# A nanobody against a halobacterial aldo/keto reductase

The starting design was a nanobody that sat with all three CDR loops against a loop-rich face of its target, an aldo/keto reductase from Halobacteria related to diketogulonate reductase. All structures and binding effects described here were computed, not measured.

Target sequence: MTELPPVGIGTWENTDPEACANAVQTALEMGYRHVDTADIYGNEEHVGAGIARADVDREAFVLASKAHTQATGLTYDAVIETAEQSLDRLGVDALDLFYVHWPTGEYDAEETLPAFDELVADGLIREVGVSNFTPELVEEAMDVLDAPLFANQVEMHPLLQQAELVAHAQAHDYYLVAYSPLARGDVFEVPELNEIADKHGVSEAQVSLAWLRSKDNVVAIPKATSRAHIEDNYASLDLELDEEDIATIDGIEREDRHLDFDTAPWN

Starting nanobody: EVQLVESGGGLVQPGRSLTLSCAASGSISINKLFGWYRQAPGKQRELVAAIIEGMTSHADSVKGRFTISRDNAKNSIYLQMNSLRPEDTALYYCARLVDGDDREDYWGQGTQVTVSS

The predicted pose of the binder on its target:
Amino acid sequence: MTELPPVGIGTWENTDPEACANAVQTALEMGYRHVDTADIYGNEEHVGAGIARADVDREAFVLASKAHTQATGLTYDAVIETAEQSLDRLGVDALDLFYVHWPTGEYDAEETLPAFDELVADGLIREVGVSNFTPELVEEAMDVLDAPLFANQVEMHPLLQQAELVAHAQAHDYYLVAYSPLARGDVFEVPELNEIADKHGVSEAQVSLAWLRSKDNVVAIPKATSRAHIEDNYASLDLELDEEDIATIDGIEREDRHLDFDTAPWN
Amino acid sequence: EVQLVESGGGLVQPGRSLTLSCAASGSISINKLFGWYRQAPGKQRELVAAIIEGMTSHADSVKGRFTISRDNAKNSIYLQMNSLRPEDTALYYCARLVDGDDREDYWGQGTQVTVSS
Repeated sequence: MTELPPVGIGTWENTDPEACANAVQTALEMGYRHVDTADIYGNEEHVGAGIARADVDREAFVLASKAHTQATGLTYDAVIETAEQSLDRLGVDALDLFYVHWPTGEYDAEETLPAFDELVADGLIREVGVSNFTPELVEEAMDVLDAPLFANQVEMHPLLQQAELVAHAQAHDYYLVAYSPLARGDVFEVPELNEIADKHGVSEAQVSLAWLRSKDNVVAIPKATSRAHIEDNYASLDLELDEEDIATIDGIEREDRHLDFDTAPWN
Repeated sequence: EVQLVESGGGLVQPGRSLTLSCAASGSISINKLFGWYRQAPGKQRELVAAIIEGMTSHADSVKGRFTISRDNAKNSIYLQMNSLRPEDTALYYCARLVDGDDREDYWGQGTQVTVSS
């Protein structure tokens, strides 16, 4: 069974060839073992270059990508084509984790998900994930898939805590993968996080990531391009929040969802 | 670094339309997140609309009246504002929204929209 490392490197918006390859190489050589990309990011070729440069065996880490309805698409054949194209761009023989990026557009559980099962059977992907799914959509996917549902990737941070999905992921034994775990930098302006960061002598970024890690089944994929930020995010693994810290963050009721599209399943 | 220049603001009567434009110096490809924000006098800046990966979002207060769009050939982001109301009066900003721990979004200088009779 694949174990998903609690802090991975997100590559969203990192499309400069050398910056992207360098960030991925740096993260892997520093100790990251979870790399996240997608077909629509336009950077898989560069992520692959970073992997090839890194002094880390391919088998030592989890490589994830995604199929997007606005890229090649989410019909059965489009999903197969996407996986093959992603393997080629990344320069690998198989993905550890492959996601439905959004349950929108061409997404149809009975059309889309059987393609994921075929990719598993063919050995092109190991684990099946979904992204931006509600509990109801996850349950529908579990009913349709032959393979276990491994992960649901959603926006999650102290200002969008996803309590319902956390409980659902724990009850159904899948990973909840937090994207935008630093709330696009808003964590640096949250008074509760400022106080906890000062208490521990660390950044608010580390506090957010440690809080996410405190939730069973929750992992995070912060994006960073500079070595300093990649290091800071990785250092969160050494931070242990106490019960008062966690209760303080849990008690934040104000919410700010950053990716709230008109067609999103919760709208 | 990305430079964003808004245009198209002005004084209009209620019920009329305006189109705001945002010319970008950097890539506006489908995988880049852009938004329109507005700030009325004495109020907090608020997100009006956003676009990424062929998907759009619009604030409840503007749904059905405003539409964000992207034109890659012109390297521009637009906000079509229909059925304008006095409460839409604000300084409108185009933003390139970046996810990262120490990174700030890129903002234009803003263009004023004033809706009054």

Numbering ran sequentially along each chain, without an antibody scheme. CDR1 lay against the target's Ile40 and Tyr41. CDR2 covered the target's aromatic Trp12, Trp102 and Phe261 and hydrogen-bonded to its His68 and Asp262, while CDR3 stretched past its Arg184 toward His229.

## CDR2 and the middle of CDR3

The first mutant changed binder glycine 54 to glutamate, where the glycine had just grazed the target's Gln70. Predicted affinity decreased, and the start remained the incumbent, the best design so far. The mutant could not be placed reliably, so a lack of room for the side chain was only a guess.

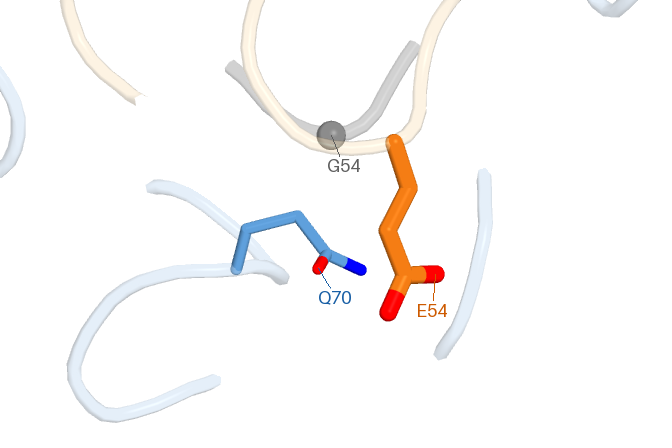
Glycine 54 to glutamate near the target's Gln70, with the old residue in gray, the new in orange and the target's residues in blue. Throughout, dashed lines are the polar contacts of just the one model drawn; the text counts only contacts that most of the models share.

Next came binder aspartate 101 to tyrosine. The aspartate had rested on the target's Leu182 and His229, close to the like charge of Asp232. Predicted affinity increased, and this mutant became the incumbent. Tyrosine kept those contacts, reached the target's Phe188 and Ala205, and hydrogen-bonded to Asp232. Relieving repulsion and covering more surface probably both helped. Elsewhere, binder Arg103 gained a salt bridge and Arg96 lost one, while Leu33 eased off the target's Trp12.

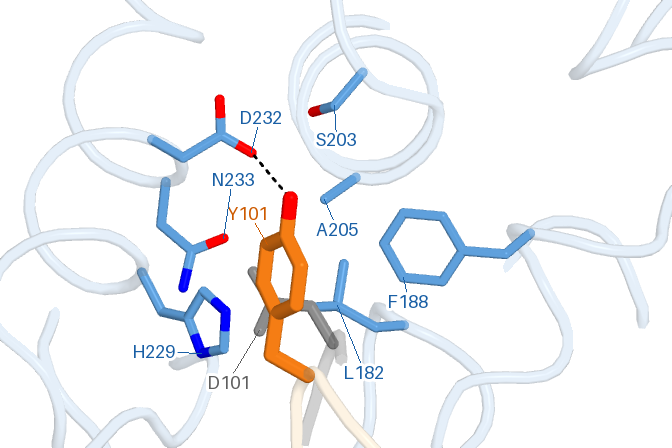
Aspartate 101 to tyrosine among the target's Leu182, Phe188, His229 and Asp232.

Binder histidine 58 to asparagine altered a residue that hydrogen-bonded to the target's Asp262 through both backbone and side chain. Predicted affinity held steady, so histidine stayed. Asparagine made both bonds too, apparently an even trade.

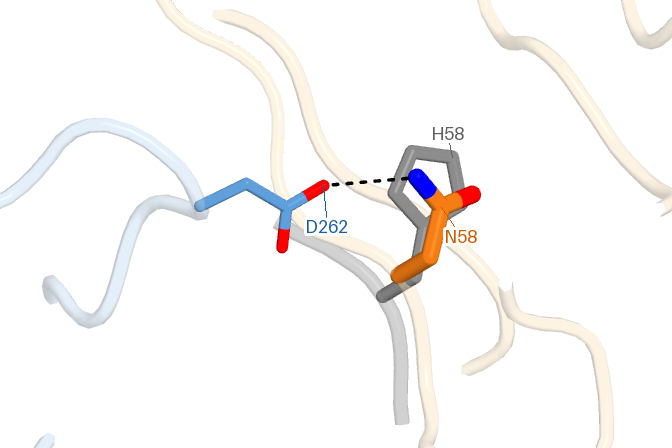
Histidine 58 to asparagine beside the target's Asp262.

Binder tyrosine 101 to arginine replaced the ring lying among the target's Leu182, Phe188, His229 and Asp232. There was little change in predicted affinity, and tyrosine was kept. Arginine lay against the same residues and formed a salt bridge with Asp232, suggesting that a long side chain could stand in for a ring.

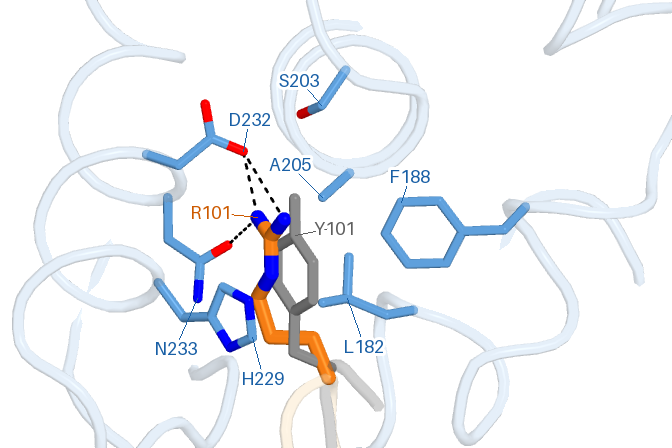
Tyrosine 101 to arginine with the target's Leu182, Phe188, His229 and Asp232.

Binder tyrosine 101 to tryptophan enlarged that ring and removed the hydroxyl near the target's Asp232. The incumbent stood, with predicted affinity about level. Tryptophan added the target's Ser203 and hydrogen-bonded to Asn233 instead of Asp232, so the exact polar partner seemed negotiable.

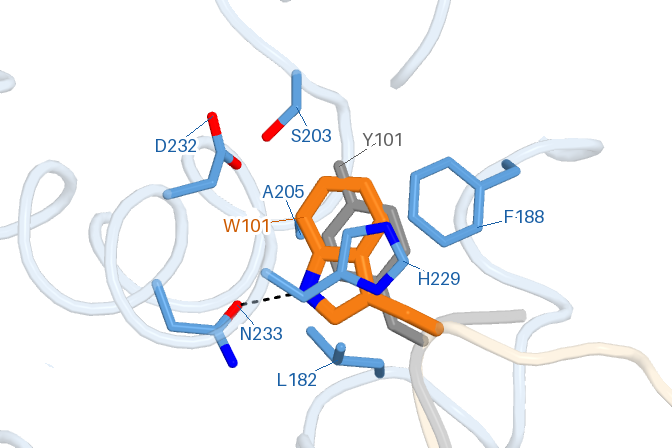
Tyrosine 101 to tryptophan with the target's Phe188, Ser203, Asp232 and Asn233.

One position earlier, binder glycine 100 to alanine added a methyl group where glycine had skimmed the target's Arg184, Gly185 and Lys223. Predicted affinity hardly moved, and glycine remained. Alanine only brushed Arg184 and Gly185, presumably burying little extra surface.

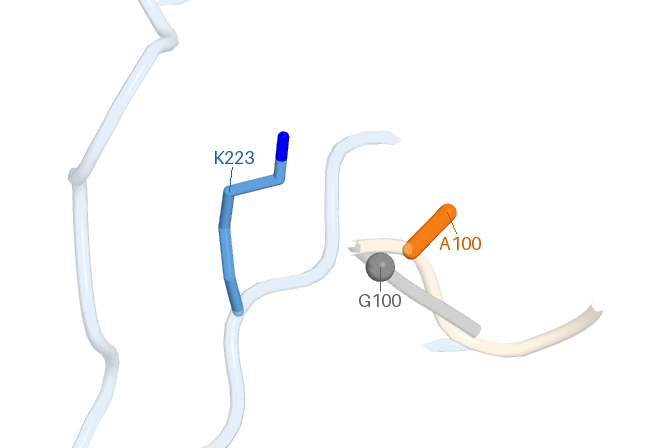
Glycine 100 to alanine near the target's Lys223.

Binder arginine 103 to leucine removed the charge that paired with the target's Asp186. This left predicted affinity essentially unchanged and was not carried forward. Leucine found no lasting partner. Either the salt bridge was worth little, or new hydrogen bonds from binder Gly100 and Asp102 to the target's backbone compensated.

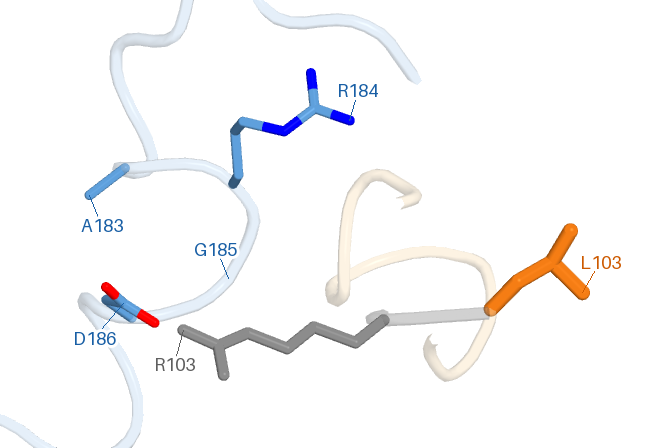
Arginine 103 to leucine alongside the target's Ala183, Arg184, Gly185 and Asp186.

## Around the target's Trp12

Binder isoleucine 52 to leucine moved a branch in a side chain that touched the target's Trp12 and Phe261. Predicted affinity increased sharply, giving a new incumbent. Leucine retained both aromatic partners and reached the target's Leu259, while the backbone of binder Asn31 gained a hydrogen bond to Trp12. Because the two side chains were isomers, a better fit of shape was the likely reason, although the contact changes were modest for so large an effect.

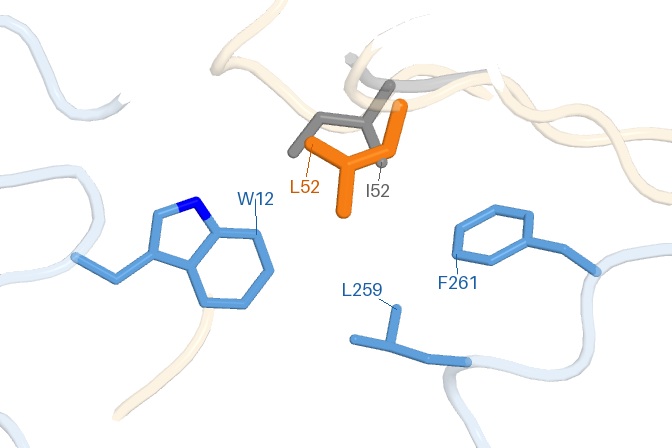
Isoleucine 52 to leucine among the target's Trp12, Leu259 and Phe261.

On that background came binder glycine 100 to tyrosine, where glycine had only glancing contact with the target's Leu182, Arg184, Gly185 and Lys223. Predicted affinity was much the same, so the incumbent held. The ring met the target's Glu13 and Lys223 through Thr225, and hydrogen-bonded to the backbone of Trp12. However, binder Asp99 and Tyr101 each gave up contacts, which may have cancelled the gain.

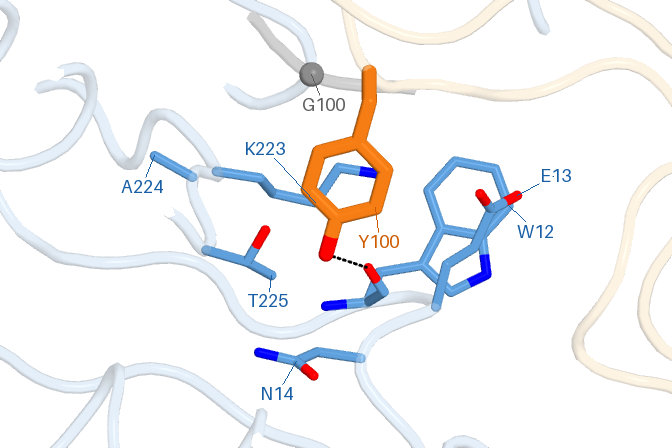
Glycine 100 to tyrosine with the target's Trp12, Glu13, Lys223, Ala224 and Thr225.

Binder glutamate 53 to arginine reversed the charge of a residue that leaned on the target's Ile40 and His68 and hydrogen-bonded to the histidine. A large decrease in predicted affinity followed, and glutamate stayed. No trustworthy arrangement of the complex emerged. Plausibly, the longer, positive side chain could neither fit nor accept a hydrogen bond from His68.

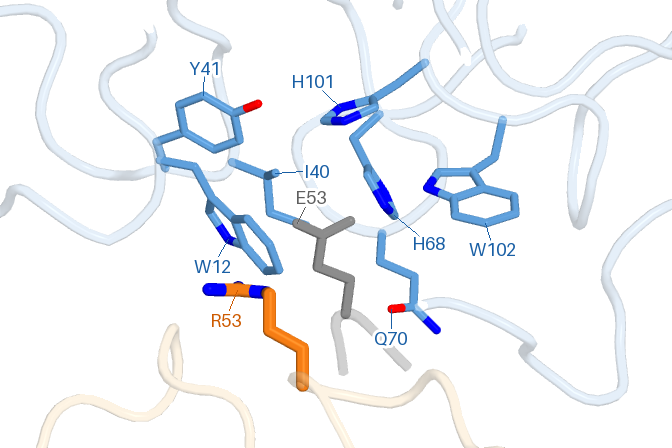
Glutamate 53 to arginine near the target's Ile40, Tyr41, His68 and Trp102.

## The target's Arg184 and the Asp232 patch

Binder leucine 33 to glutamate put a charge where leucine only lightly met the target's Trp12, Glu13 and Leu259. The mutant took over as incumbent, with an increase in predicted affinity. Glutamate formed a salt bridge with the target's Arg184, probably giving an underused position a partner. Binder Arg103 also bonded to the backbone of Arg184, and binder Arg96 regained its bridge to Glu13.

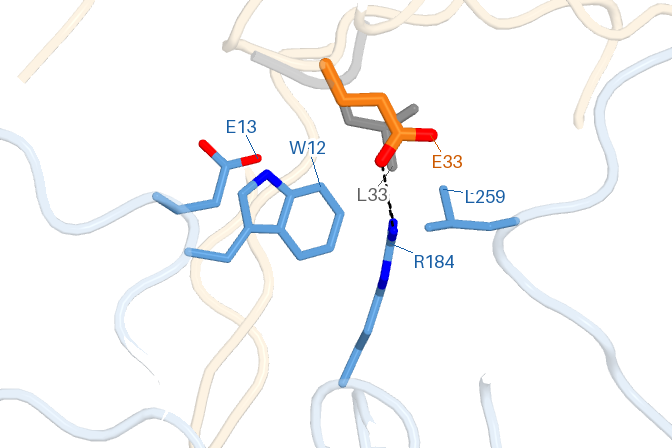
Leucine 33 to glutamate with the target's Trp12, Glu13, Arg184 and Leu259.

Binder tyrosine 101 to glutamine exchanged a ring that now touched the target's Leu182, Phe188, Ala205, His229, Asp232 and Asn233. Predicted affinity decreased, leaving tyrosine in place. Glutamine hydrogen-bonded to Asp232 and Asn233 but no longer nestled against them. Taken with aspartate, arginine and tryptophan, this suggested that the site rewarded bulk, and that hydrogen bonds alone were not enough.

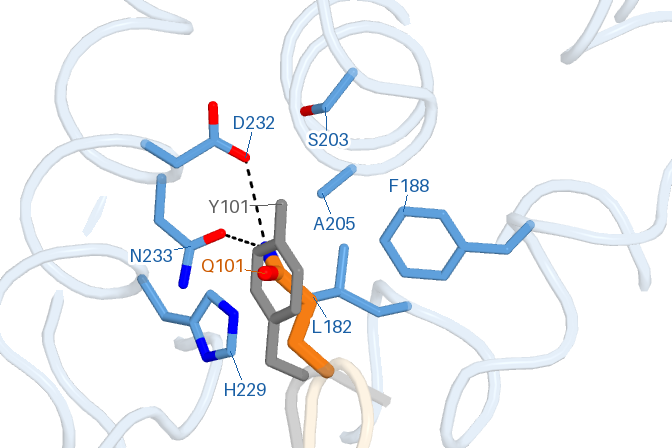
Tyrosine 101 to glutamine among the target's Phe188, His229, Asp232 and Asn233.

Binder glutamate 33 to serine shortened and neutralized the partner of the target's Arg184. The result was lower predicted affinity, so glutamate was retained. Serine scarcely reached the target's Glu13 and Arg184. With both a hydrophobic and a small polar residue ranking below glutamate, the salt bridge looked like the useful feature.

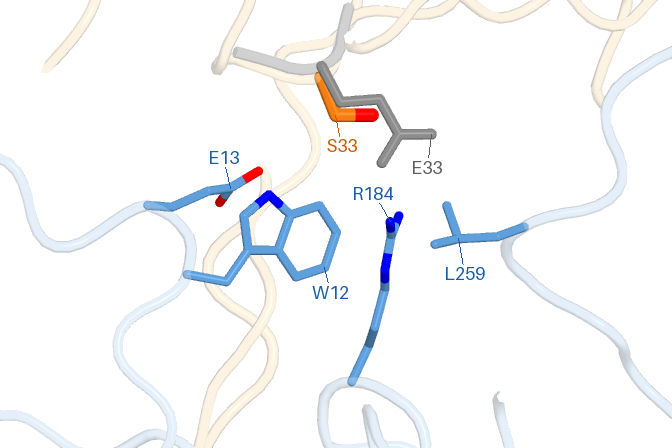
Glutamate 33 to serine near the target's Trp12, Glu13 and Arg184.

## The target's Asp262 and Glu13

Binder histidine 58 to tyrosine placed a larger ring at the position bonded to the target's Asp262. No appreciable shift in predicted affinity resulted, and histidine remained. Tyrosine lost the hydrogen bonds and kept only faint contact, implying that those bonds were dispensable.

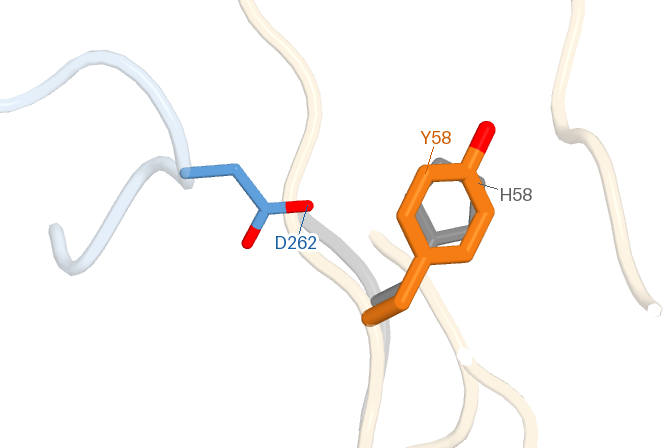
Histidine 58 to tyrosine beside the target's Asp262.

Binder arginine 96 to tyrosine replaced the salt-bridge partner of the target's Glu13. Predicted affinity stayed about where it was, and the incumbent was kept. Tyrosine merely grazed Glu13, while binder Glu33 settled against the target's Trp12. The bridge had come and gone among earlier mutants and probably contributed little.

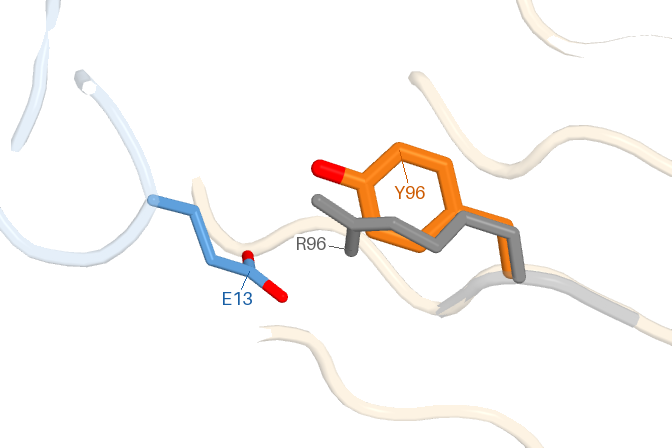
Arginine 96 to tyrosine beside the target's Glu13.

## The interface as a whole

The top-ranked design carried aspartate 101 to tyrosine, isoleucine 52 to leucine and leucine 33 to glutamate. Its predicted affinity was far above that of the start, and its interface was modelled with confidence.

Final nanobody: EVQLVESGGGLVQPGRSLTLSCAASGSISINKEFGWYRQAPGKQRELVAAILEGMTSHADSVKGRFTISRDNAKNSIYLQMNSLRPEDTALYYCARLVDGYDREDYWGQGTQVTVSS

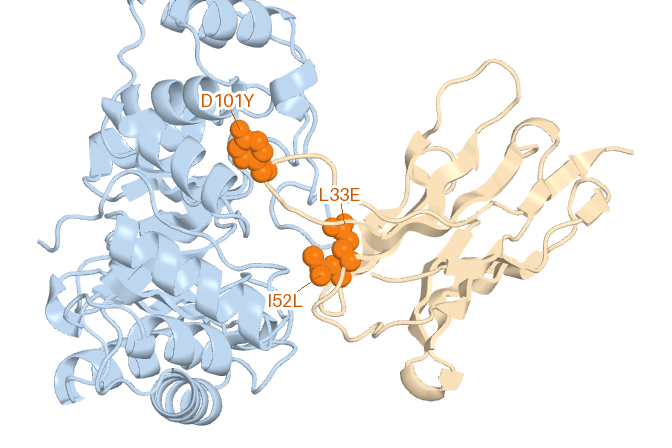
The final complex, with the target in pale blue, the binder in pale orange and the side chains that differed from the start as orange spheres.

What did this target want? The predictions favored leucine over isoleucine at binder position 52, against the target's Trp12 and Phe261; the Leu259 contact did not persist in the final model. They favored glutamate at binder position 33, facing the target's Arg184. At binder position 101, they preferred a large side chain able to cover the target's Leu182, Phe188 and His229 while bonding to Asp232 or Asn233, with tyrosine, tryptophan and arginine serving about equally.

Binder positions 58, 96, 100 and 103 tolerated the mutations tried. Binder Ile30, Asn31, Met55, Thr56, Ser57 and Asp99 also lined the interface but went untested. The predictions favored keeping binder Glu53 and Gly54, and avoiding arginine at 53, glutamate at 54, aspartate or glutamine at 101, and leucine or serine at 33.